The target is a PqqD family protein from Deinococcus.

Target sequence: MWTADPDVLITDLQDELVLMHARSAQMYRLNDVARTIWQHLPASQETLLQALLTQYEVSPEQAGADLDRLLNELSRLEMVRRT

Starting nanobody, numbered sequentially like the target: QVQLQESGGGSVQAGGSLRLSCVASGSLSSFSSVDWYRQAPGKQRELVAGILRSGSIRYGDFVKGRFTISRDNAKNTVYLQMDSLKPEDTAVYYCAALQSISGTISALYWGHGTQVTVSS

Computed backbone of the complex, before any changes:
């Protein structure tokens, strides 16, 4: 199960998702794929994978690899947690 | 630490022109893009123009050929030439820079903004 870190704040930009980690004040812009994943939280990794397969024309193997990389990067940036 | 400083804002009559400048503290080549955004009171911040490291350019739909973005890498400066200004263009204009962390996430840095006021 993946969840948003409670210290993450969302900043309004038209048509873009921008996140700020409250402790560091660093801002990050998420592209369309990362925004899709973020908007499905909280969710299992299987649920997130199905969201990608439903919305994008991508093989399950490529989507799985891309999702793993994205979740690991978000975790490293302290934007998400695995419970 | 990335620092961005905007200048060139001010007051102008409708139909007039202004040129905004954004000076970066580091090399522009370190950014995947440098963009101009604007925010009017009570509205969300919206894209005006952006220039990618490659030189590819994008504009917000409302621009309709009235604004031109350009850059001077030697001066670490991105410009926004604004022509045919309308009262609706009144806003604070912000410079923003993106540094790619991965294919899906970028670090985002903002300048402090410069006020543009267009009177009718």
């Amino acid at each position: 199960m993946w969840t948003a870190d409670p210290d993450v704040l969302i900043t309004d930009l038209q048509d873009e998702l921008v996140l700020m980690h409250a402790r560091s004040a660093q801002m990050y812009r998420l592209n369309d794929v990362a925004r899709t994943i973020w908007q499905h939280l909280p969710a299992s990794q299987e649920t997130l994978l199905q969201a990608l397969l439903t919305q994008y024309e991508v093989s399950p193997e490529q989507a799985g690899a891309d999702l793993d990389r994205l979740l690991n990067e978000l975790s490293r940036l302290e934007m998400v947690r695995r419970t | 630490q990335v620092q961005l400083q905007e200048s060139g804002g001010g007051s102008v009559q409708a139909g007039g022109s202004l040129r905004l400048s954004c000076v970066a503290s580091g090399s522009l080549s370190s950014f995947s893009s440098v963009d101009w955004y604007r925010q009017a009171p009570g509205k969300q911040r919206e894209l005006v123009a952006g220039i990618l490291r490659s030189g590819s350019i994008r504009y917000g739909d409302f621009v309709k050929g009235r604004f031109t973005i350009s850059r001077d890498n030697a001066k670490n400066t991105v410009y926004l030439q604004m022509d045919s200004l309308k009262p609706e263009d009144t806003a604070v204009y912000y410079c923003a820079a993106l540094q790619s962390i991965s294919g899906t996430i970028s670090a985002l840095y903002w300048g402090h903004g410069t006020q543009v006021t267009v009177s009718s």

All structures and effects on binding described here are computed predictions, not measurements.

## Candidate 1: T104M

T104M, in the binder's CDR3, is predicted to strengthen binding. Thr104 packs against the target's Asn31 and shares a backbone hydrogen bond with it. Methionine keeps both contacts and also reaches the target's helical residues Val33, Asp66 and Leu70. Its longer, nonpolar side chain probably covers surface that threonine cannot, outweighing the framework's lost contacts with target Asp12 and Gln14. This becomes the running best.

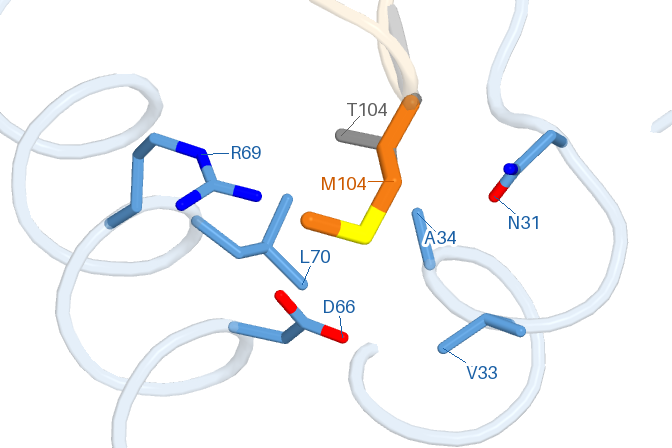
T104M beside target Asn31, Val33, Asp66 and Leu70, with the old side chain gray, the new one orange and target residues blue. Each close-up shows one of several predicted models, with close polar atoms joined by dashes; the discussion ignores those that don't recur across predictions.

## Candidate 2: A107S + Y109L

With A107S + Y109L in CDR3, predicted binding is weaker. Serine still rests against the target's Tyr28, but leucine gives up the tyrosine's light touch on target Gln26. The binder's Leu108 also loses its backbone hydrogen bond to Gln26. New polar contacts with target Glu16 and Arg29 apparently fail to compensate, and neither swap is kept.

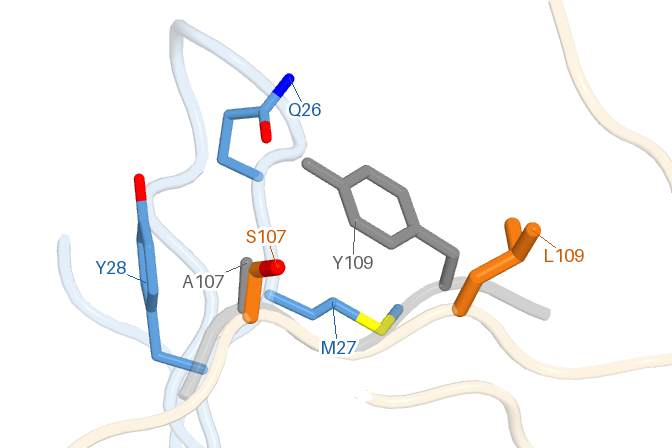
A107S + Y109L with target Gln26, Met27 and Tyr28.

## Candidate 3: G103S + S106P

The CDR3 pair G103S + S106P is expected to reduce affinity sharply. Pro106 keeps the backbone hydrogen bond to the target's Arg29, but binder positions 103 and 104 lose theirs to target Asn31, and binder Ile101 leaves target Tyr28. Replacing a flexible glycine and adding a rigid proline could each distort the loop, so the cause is unresolved.

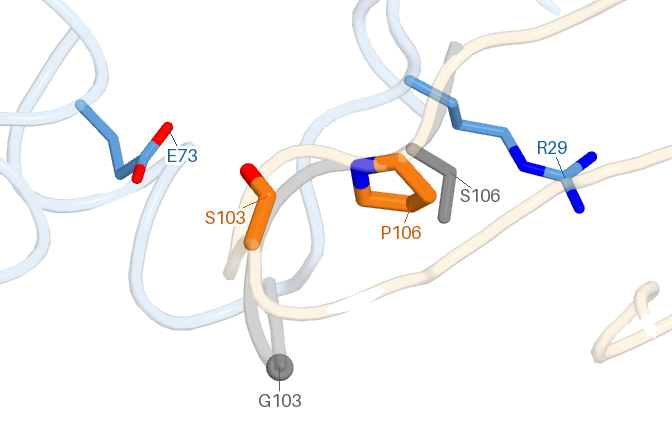
G103S + S106P with target Arg29 and Glu73.

## Candidate 4: Y109F

Y109F leaves predicted binding about the same. Either ring only grazes the target's Gln26, suggesting that the tyrosine hydroxyl contributes little. The running best keeps Tyr109.

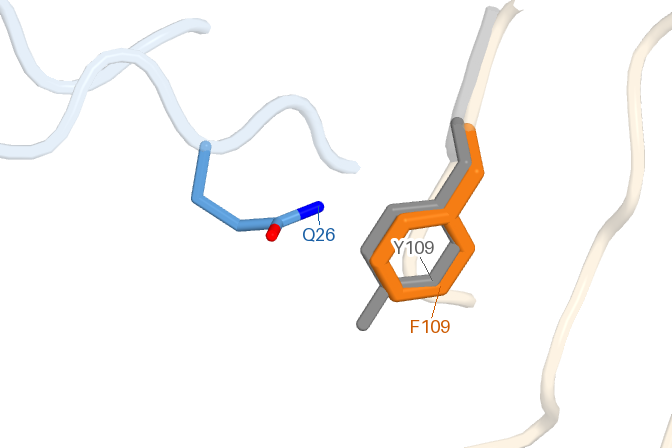
Y109F beside target Gln26.

## Candidate 5: S106D

S106D is expected to make little difference. Aspartate retains the backbone hydrogen bond to the target's Arg29 and adds a salt bridge to it. The cost of pulling water away from the charges may cancel the attraction. Ser106 stays.

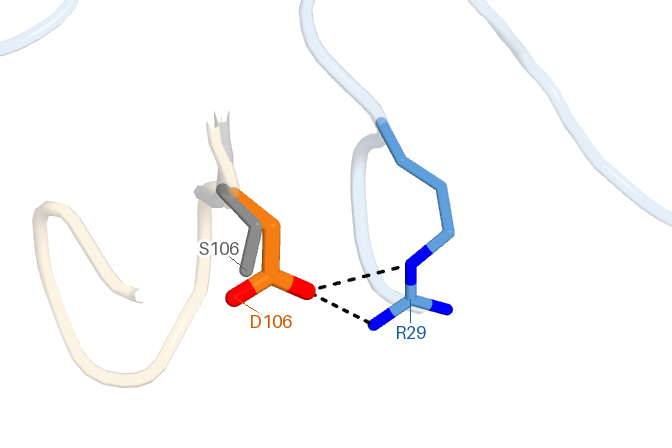
S106D beside target Arg29.

## Candidate 6: G103I + A107S

G103I + A107S is predicted to destabilize the complex. Ile103 loses the glycine's backbone hydrogen bond to the target's Asn31, and Ser107 only brushes target Tyr28, where alanine packs. Binder Tyr37 also slips off target Leu13. Both candidates containing Ser107 fare worse, but neither isolates it.

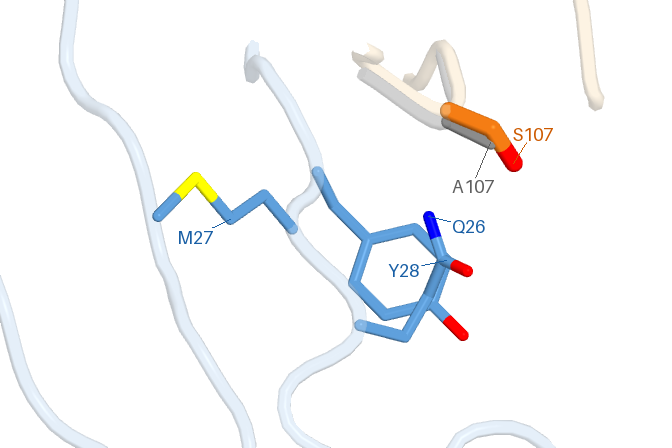
A107S with target Gln26, Met27 and Tyr28.

## Candidate 7: I101W

I101W, in CDR3, is expected to hurt badly. Isoleucine packs against the target's Tyr28, whereas the tryptophan variant has no reliably predicted binding arrangement. The bulky indole may not fit between that tyrosine and the neighboring helix.

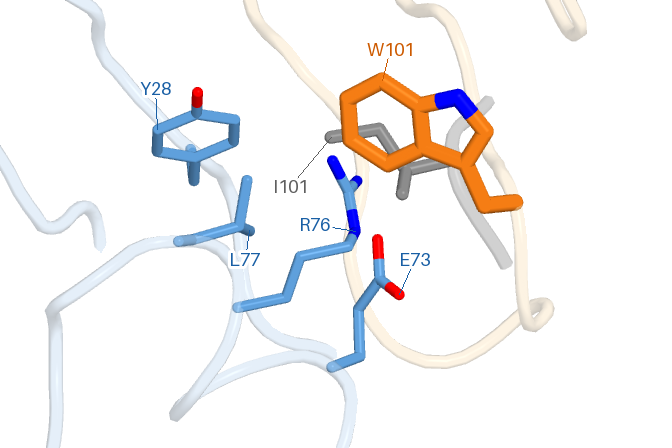
I101W with target Tyr28, Glu73, Arg76 and Leu77.

## Candidate 8: I105T + S106R

Predicted binding is far weaker with I105T + S106R, and the complex cannot be modelled with confidence. The binder's Ile105 normally nestles among target Tyr28, Leu30, Leu70, Leu74 and Leu77, a hydrophobic pocket poorly suited to a smaller, polar threonine. Arg106 would also bring positive charge close to the target's Arg29. Either could be responsible.

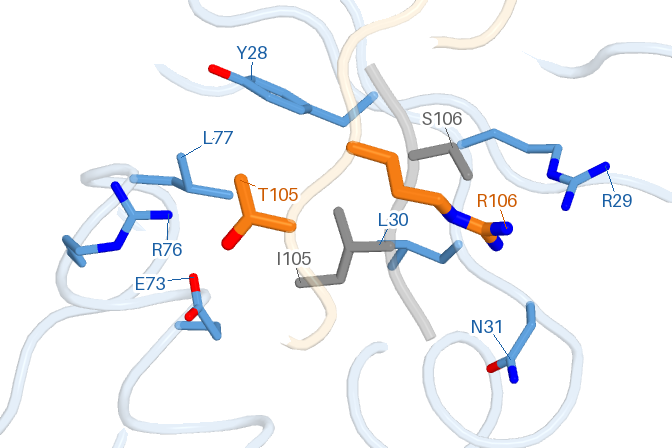
I105T + S106R laid onto the earlier design's pose, with target Tyr28, Arg29, Leu30 and Leu77.

## Candidate 9: M104F + S106A

M104F + S106A has no clear effect on predicted affinity. Phenylalanine covers the same target residues as methionine, and alanine preserves the backbone bond to target Arg29. Binder position 104 seems to accept either large hydrophobic residue, while 106 appears not to need its hydroxyl. The running best is unchanged.

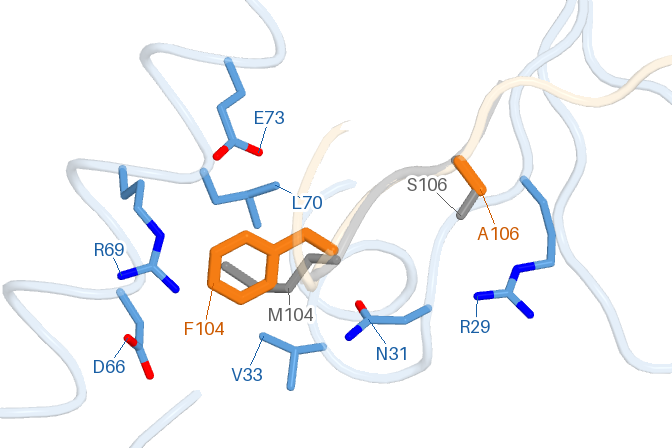
M104F + S106A with target Arg29, Asn31, Val33, Asp66 and Leu70.

## Candidate 10: L98I + I101V

The CDR3 swaps L98I + I101V are predicted to weaken binding. Ile98 still packs on the target's Arg29 and Val101 on its Tyr28, so the contacts do not explain the loss. Altered branching or a shorter side chain may fit less snugly.

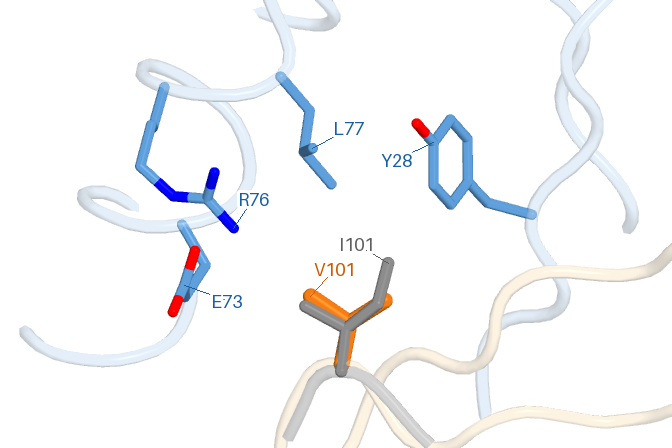
I101V with target Tyr28, Glu73, Arg76 and Leu77.

## Candidate 11: L52Y + Y109W

L52Y + Y109W is expected to enhance affinity. Position 52, in CDR2, makes no lasting target contact before or after. The broader ring of Trp109 packs against the target's Gln26, which tyrosine only skims. Elsewhere, binder Asp35 gains a salt bridge to target Arg29, and binder Tyr37 packs and hydrogen bonds with target Glu16. Tryptophan offers the more direct explanation, but neither swap is tested alone. Both enter the running best.

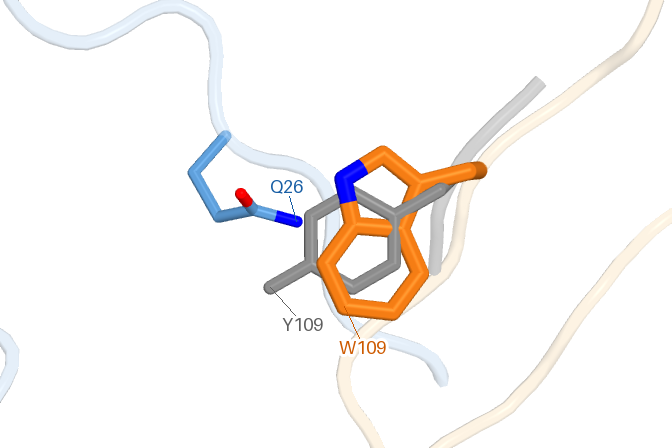
Y109W beside target Gln26.

## Candidate 12: I105T + L108R

I105T + L108R is predicted to destabilize the complex severely, leaving no trustworthy binding arrangement. Threonine again replaces the isoleucine that fills the hydrophobic pocket. Arginine puts a charge where the binder's Leu108 packs on nonpolar target Val18 and Met27. The repeated collapse with Thr105 implicates it, although its partner swap could be damaging each time.

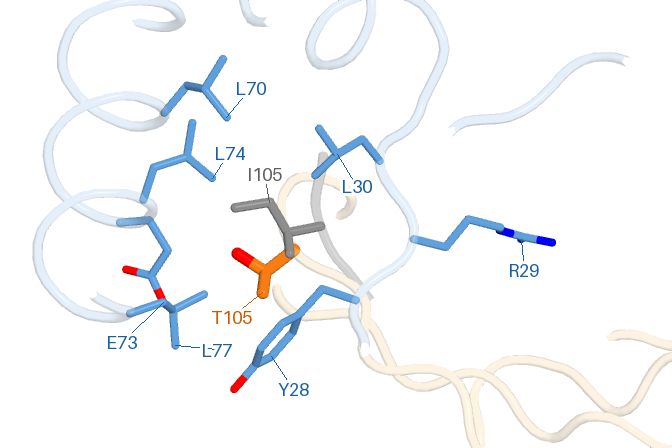
I105T laid onto the earlier design's pose, with target Tyr28, Leu30, Leu70, Leu74 and Leu77.

## Candidate 13: S102D + A107M

Predicted binding holds steady with S102D + A107M in CDR3. Ser102 lies at the fringe of the target's Glu73. Aspartate forms a salt bridge to target Arg69 but sits near that glutamate, so attraction and repulsion may offset each other. Met107 extends alanine's packing on target Tyr28 to Gln26. The pair is not adopted.

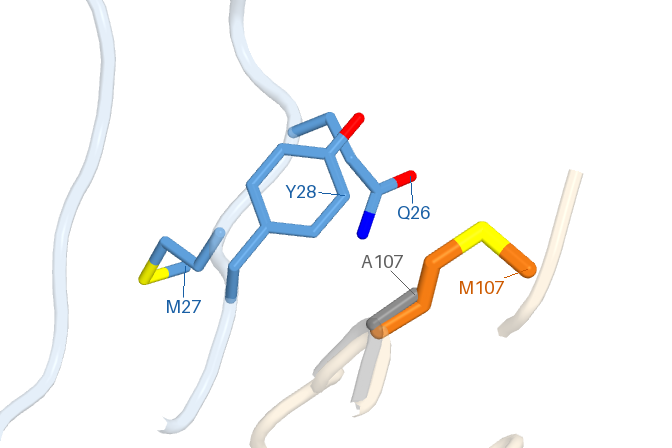
A107M with target Gln26, Met27 and Tyr28.

## Candidate 14: L98G + G103D

L98G + G103D is expected to hurt. Gly98 gives up most of the leucine's contact with the target's Arg29. Asp103 keeps the backbone bond to target Asn31 and gains a salt bridge to target Arg69. Lost packing at 98 may outweigh that gain, though replacing Gly103 could carry its own cost.

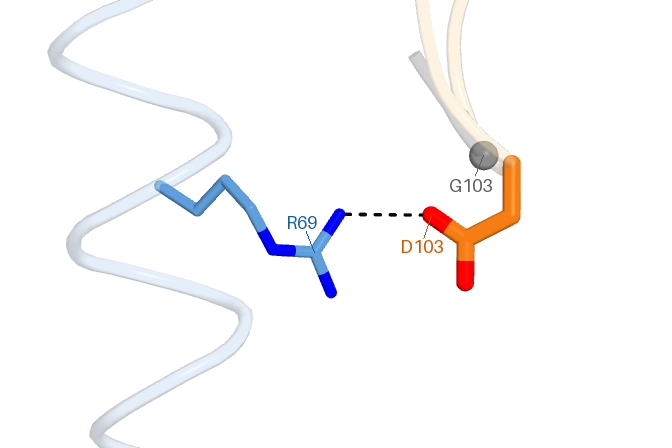
G103D beside target Arg69.

## Candidate 15: S106G

S106G is predicted to weaken binding. The backbone hydrogen bond to the target's Arg29 survives, so contacts offer no explanation. Since aspartate and alanine appear tolerated here, glycine's extra flexibility may make the bound shape of CDR3 harder to hold.

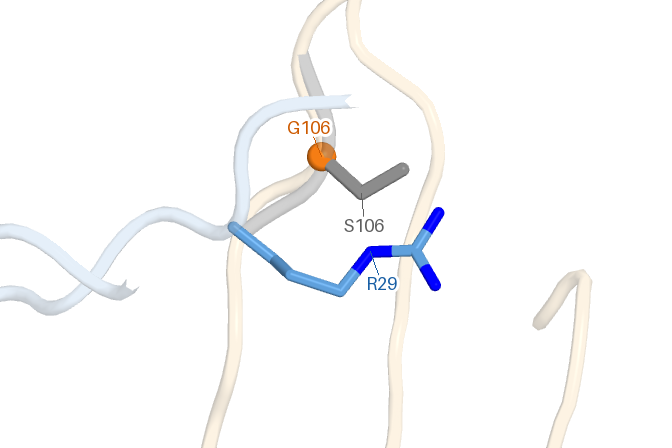
S106G beside target Arg29.

## Candidate 16: D35Q + L98E

D35Q + L98E is expected to reduce affinity. In CDR1, Gln35 turns a salt bridge with the target's Arg29 into a hydrogen bond, while Glu98 replaces leucine's packing on that arginine with a salt bridge. Binder Met104 also loses contact with target Asp66. Relocating the charge seems a poor exchange for nonpolar contact along the arginine's side chain.

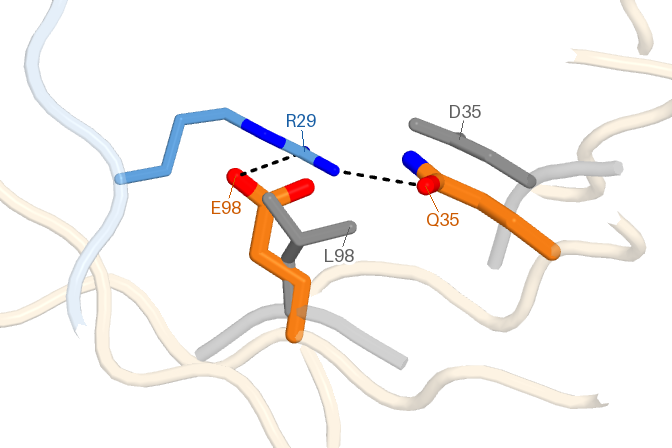
D35Q + L98E around target Arg29.

## Candidate 17: A107M

A107M alone leaves predicted binding essentially unchanged. Methionine again packs on the target's Gln26 as well as Tyr28, but the extra contact appears to be worth little. The running best retains Ala107.

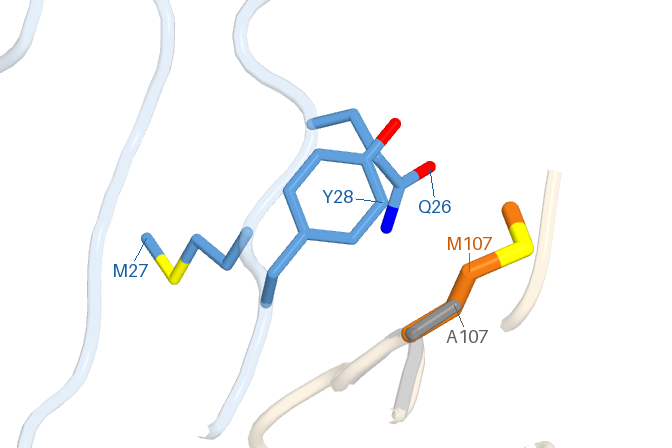
A107M with target Gln26, Met27 and Tyr28.

## Candidate 18: S33E + A107M

With S33E + A107M, predicted binding is stronger. Ser33, in CDR1, has no consistent target contact, whereas the longer glutamate forms a salt bridge to the target's Arg29. Met107 packs as in the previous candidate. Because A107M alone is neutral, the gain points to Glu33, which adds a charge partner while leaving binder Asp35 and Leu98 in place. Both swaps are kept.

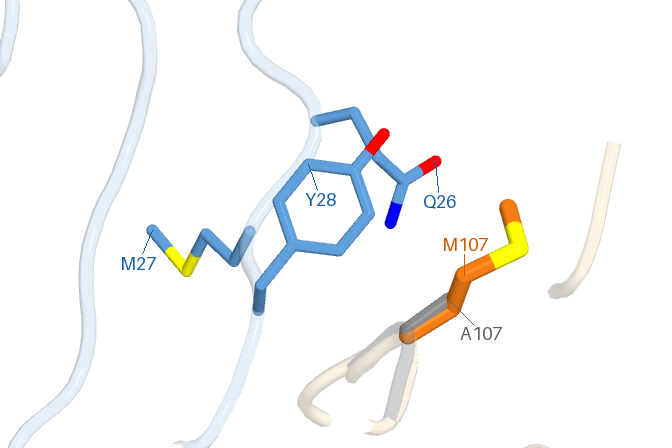
A107M with target Gln26, Met27 and Tyr28.

## The overall best design

Candidate 18 is the overall best, carrying S33E + L52Y + T104M + A107M + Y109W. Its interface is modelled confidently, and its predicted binding is far stronger than that of the starting nanobody.

Final sequence: QVQLQESGGGSVQAGGSLRLSCVASGSLSSFSEVDWYRQAPGKQRELVAGIYRSGSIRYGDFVKGRFTISRDNAKNTVYLQMDSLKPEDTAVYYCAALQSISGMISMLWWGHGTQVTVSS

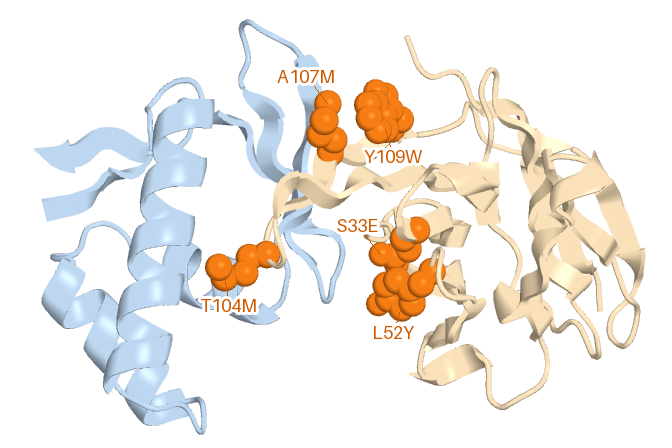
The final complex, with the target pale blue, the binder pale orange and side chains that differ from the start as orange spheres.

## What this target wants

The predictions favor a CDR3 that pairs its backbone with the target's Met27, Arg29 and Asn31 while presenting hydrophobic side chains. Binder Ile105 fills the pocket between the target's strand and helix, Ile101 packs on target Tyr28, and Leu108 covers target Val18 and Met27. Binder position 104 suits methionine or phenylalanine, and tryptophan looks useful at 109. The framework's Tyr37 and Trp110 cover target Leu13.

Around the target's Arg29, the favored arrangement is acidic residues at binder positions 33 and 35, with leucine at 98. Salt bridges added from CDR3 bring no predicted gain in these candidates.

The predictions argue against tryptophan at binder position 101 and glycine at 106. On the less certain evidence of paired swaps, they also disfavor replacing Gly103 or Leu98, polar or charged residues at 105 and 108, serine at 107, and proline or arginine at 106.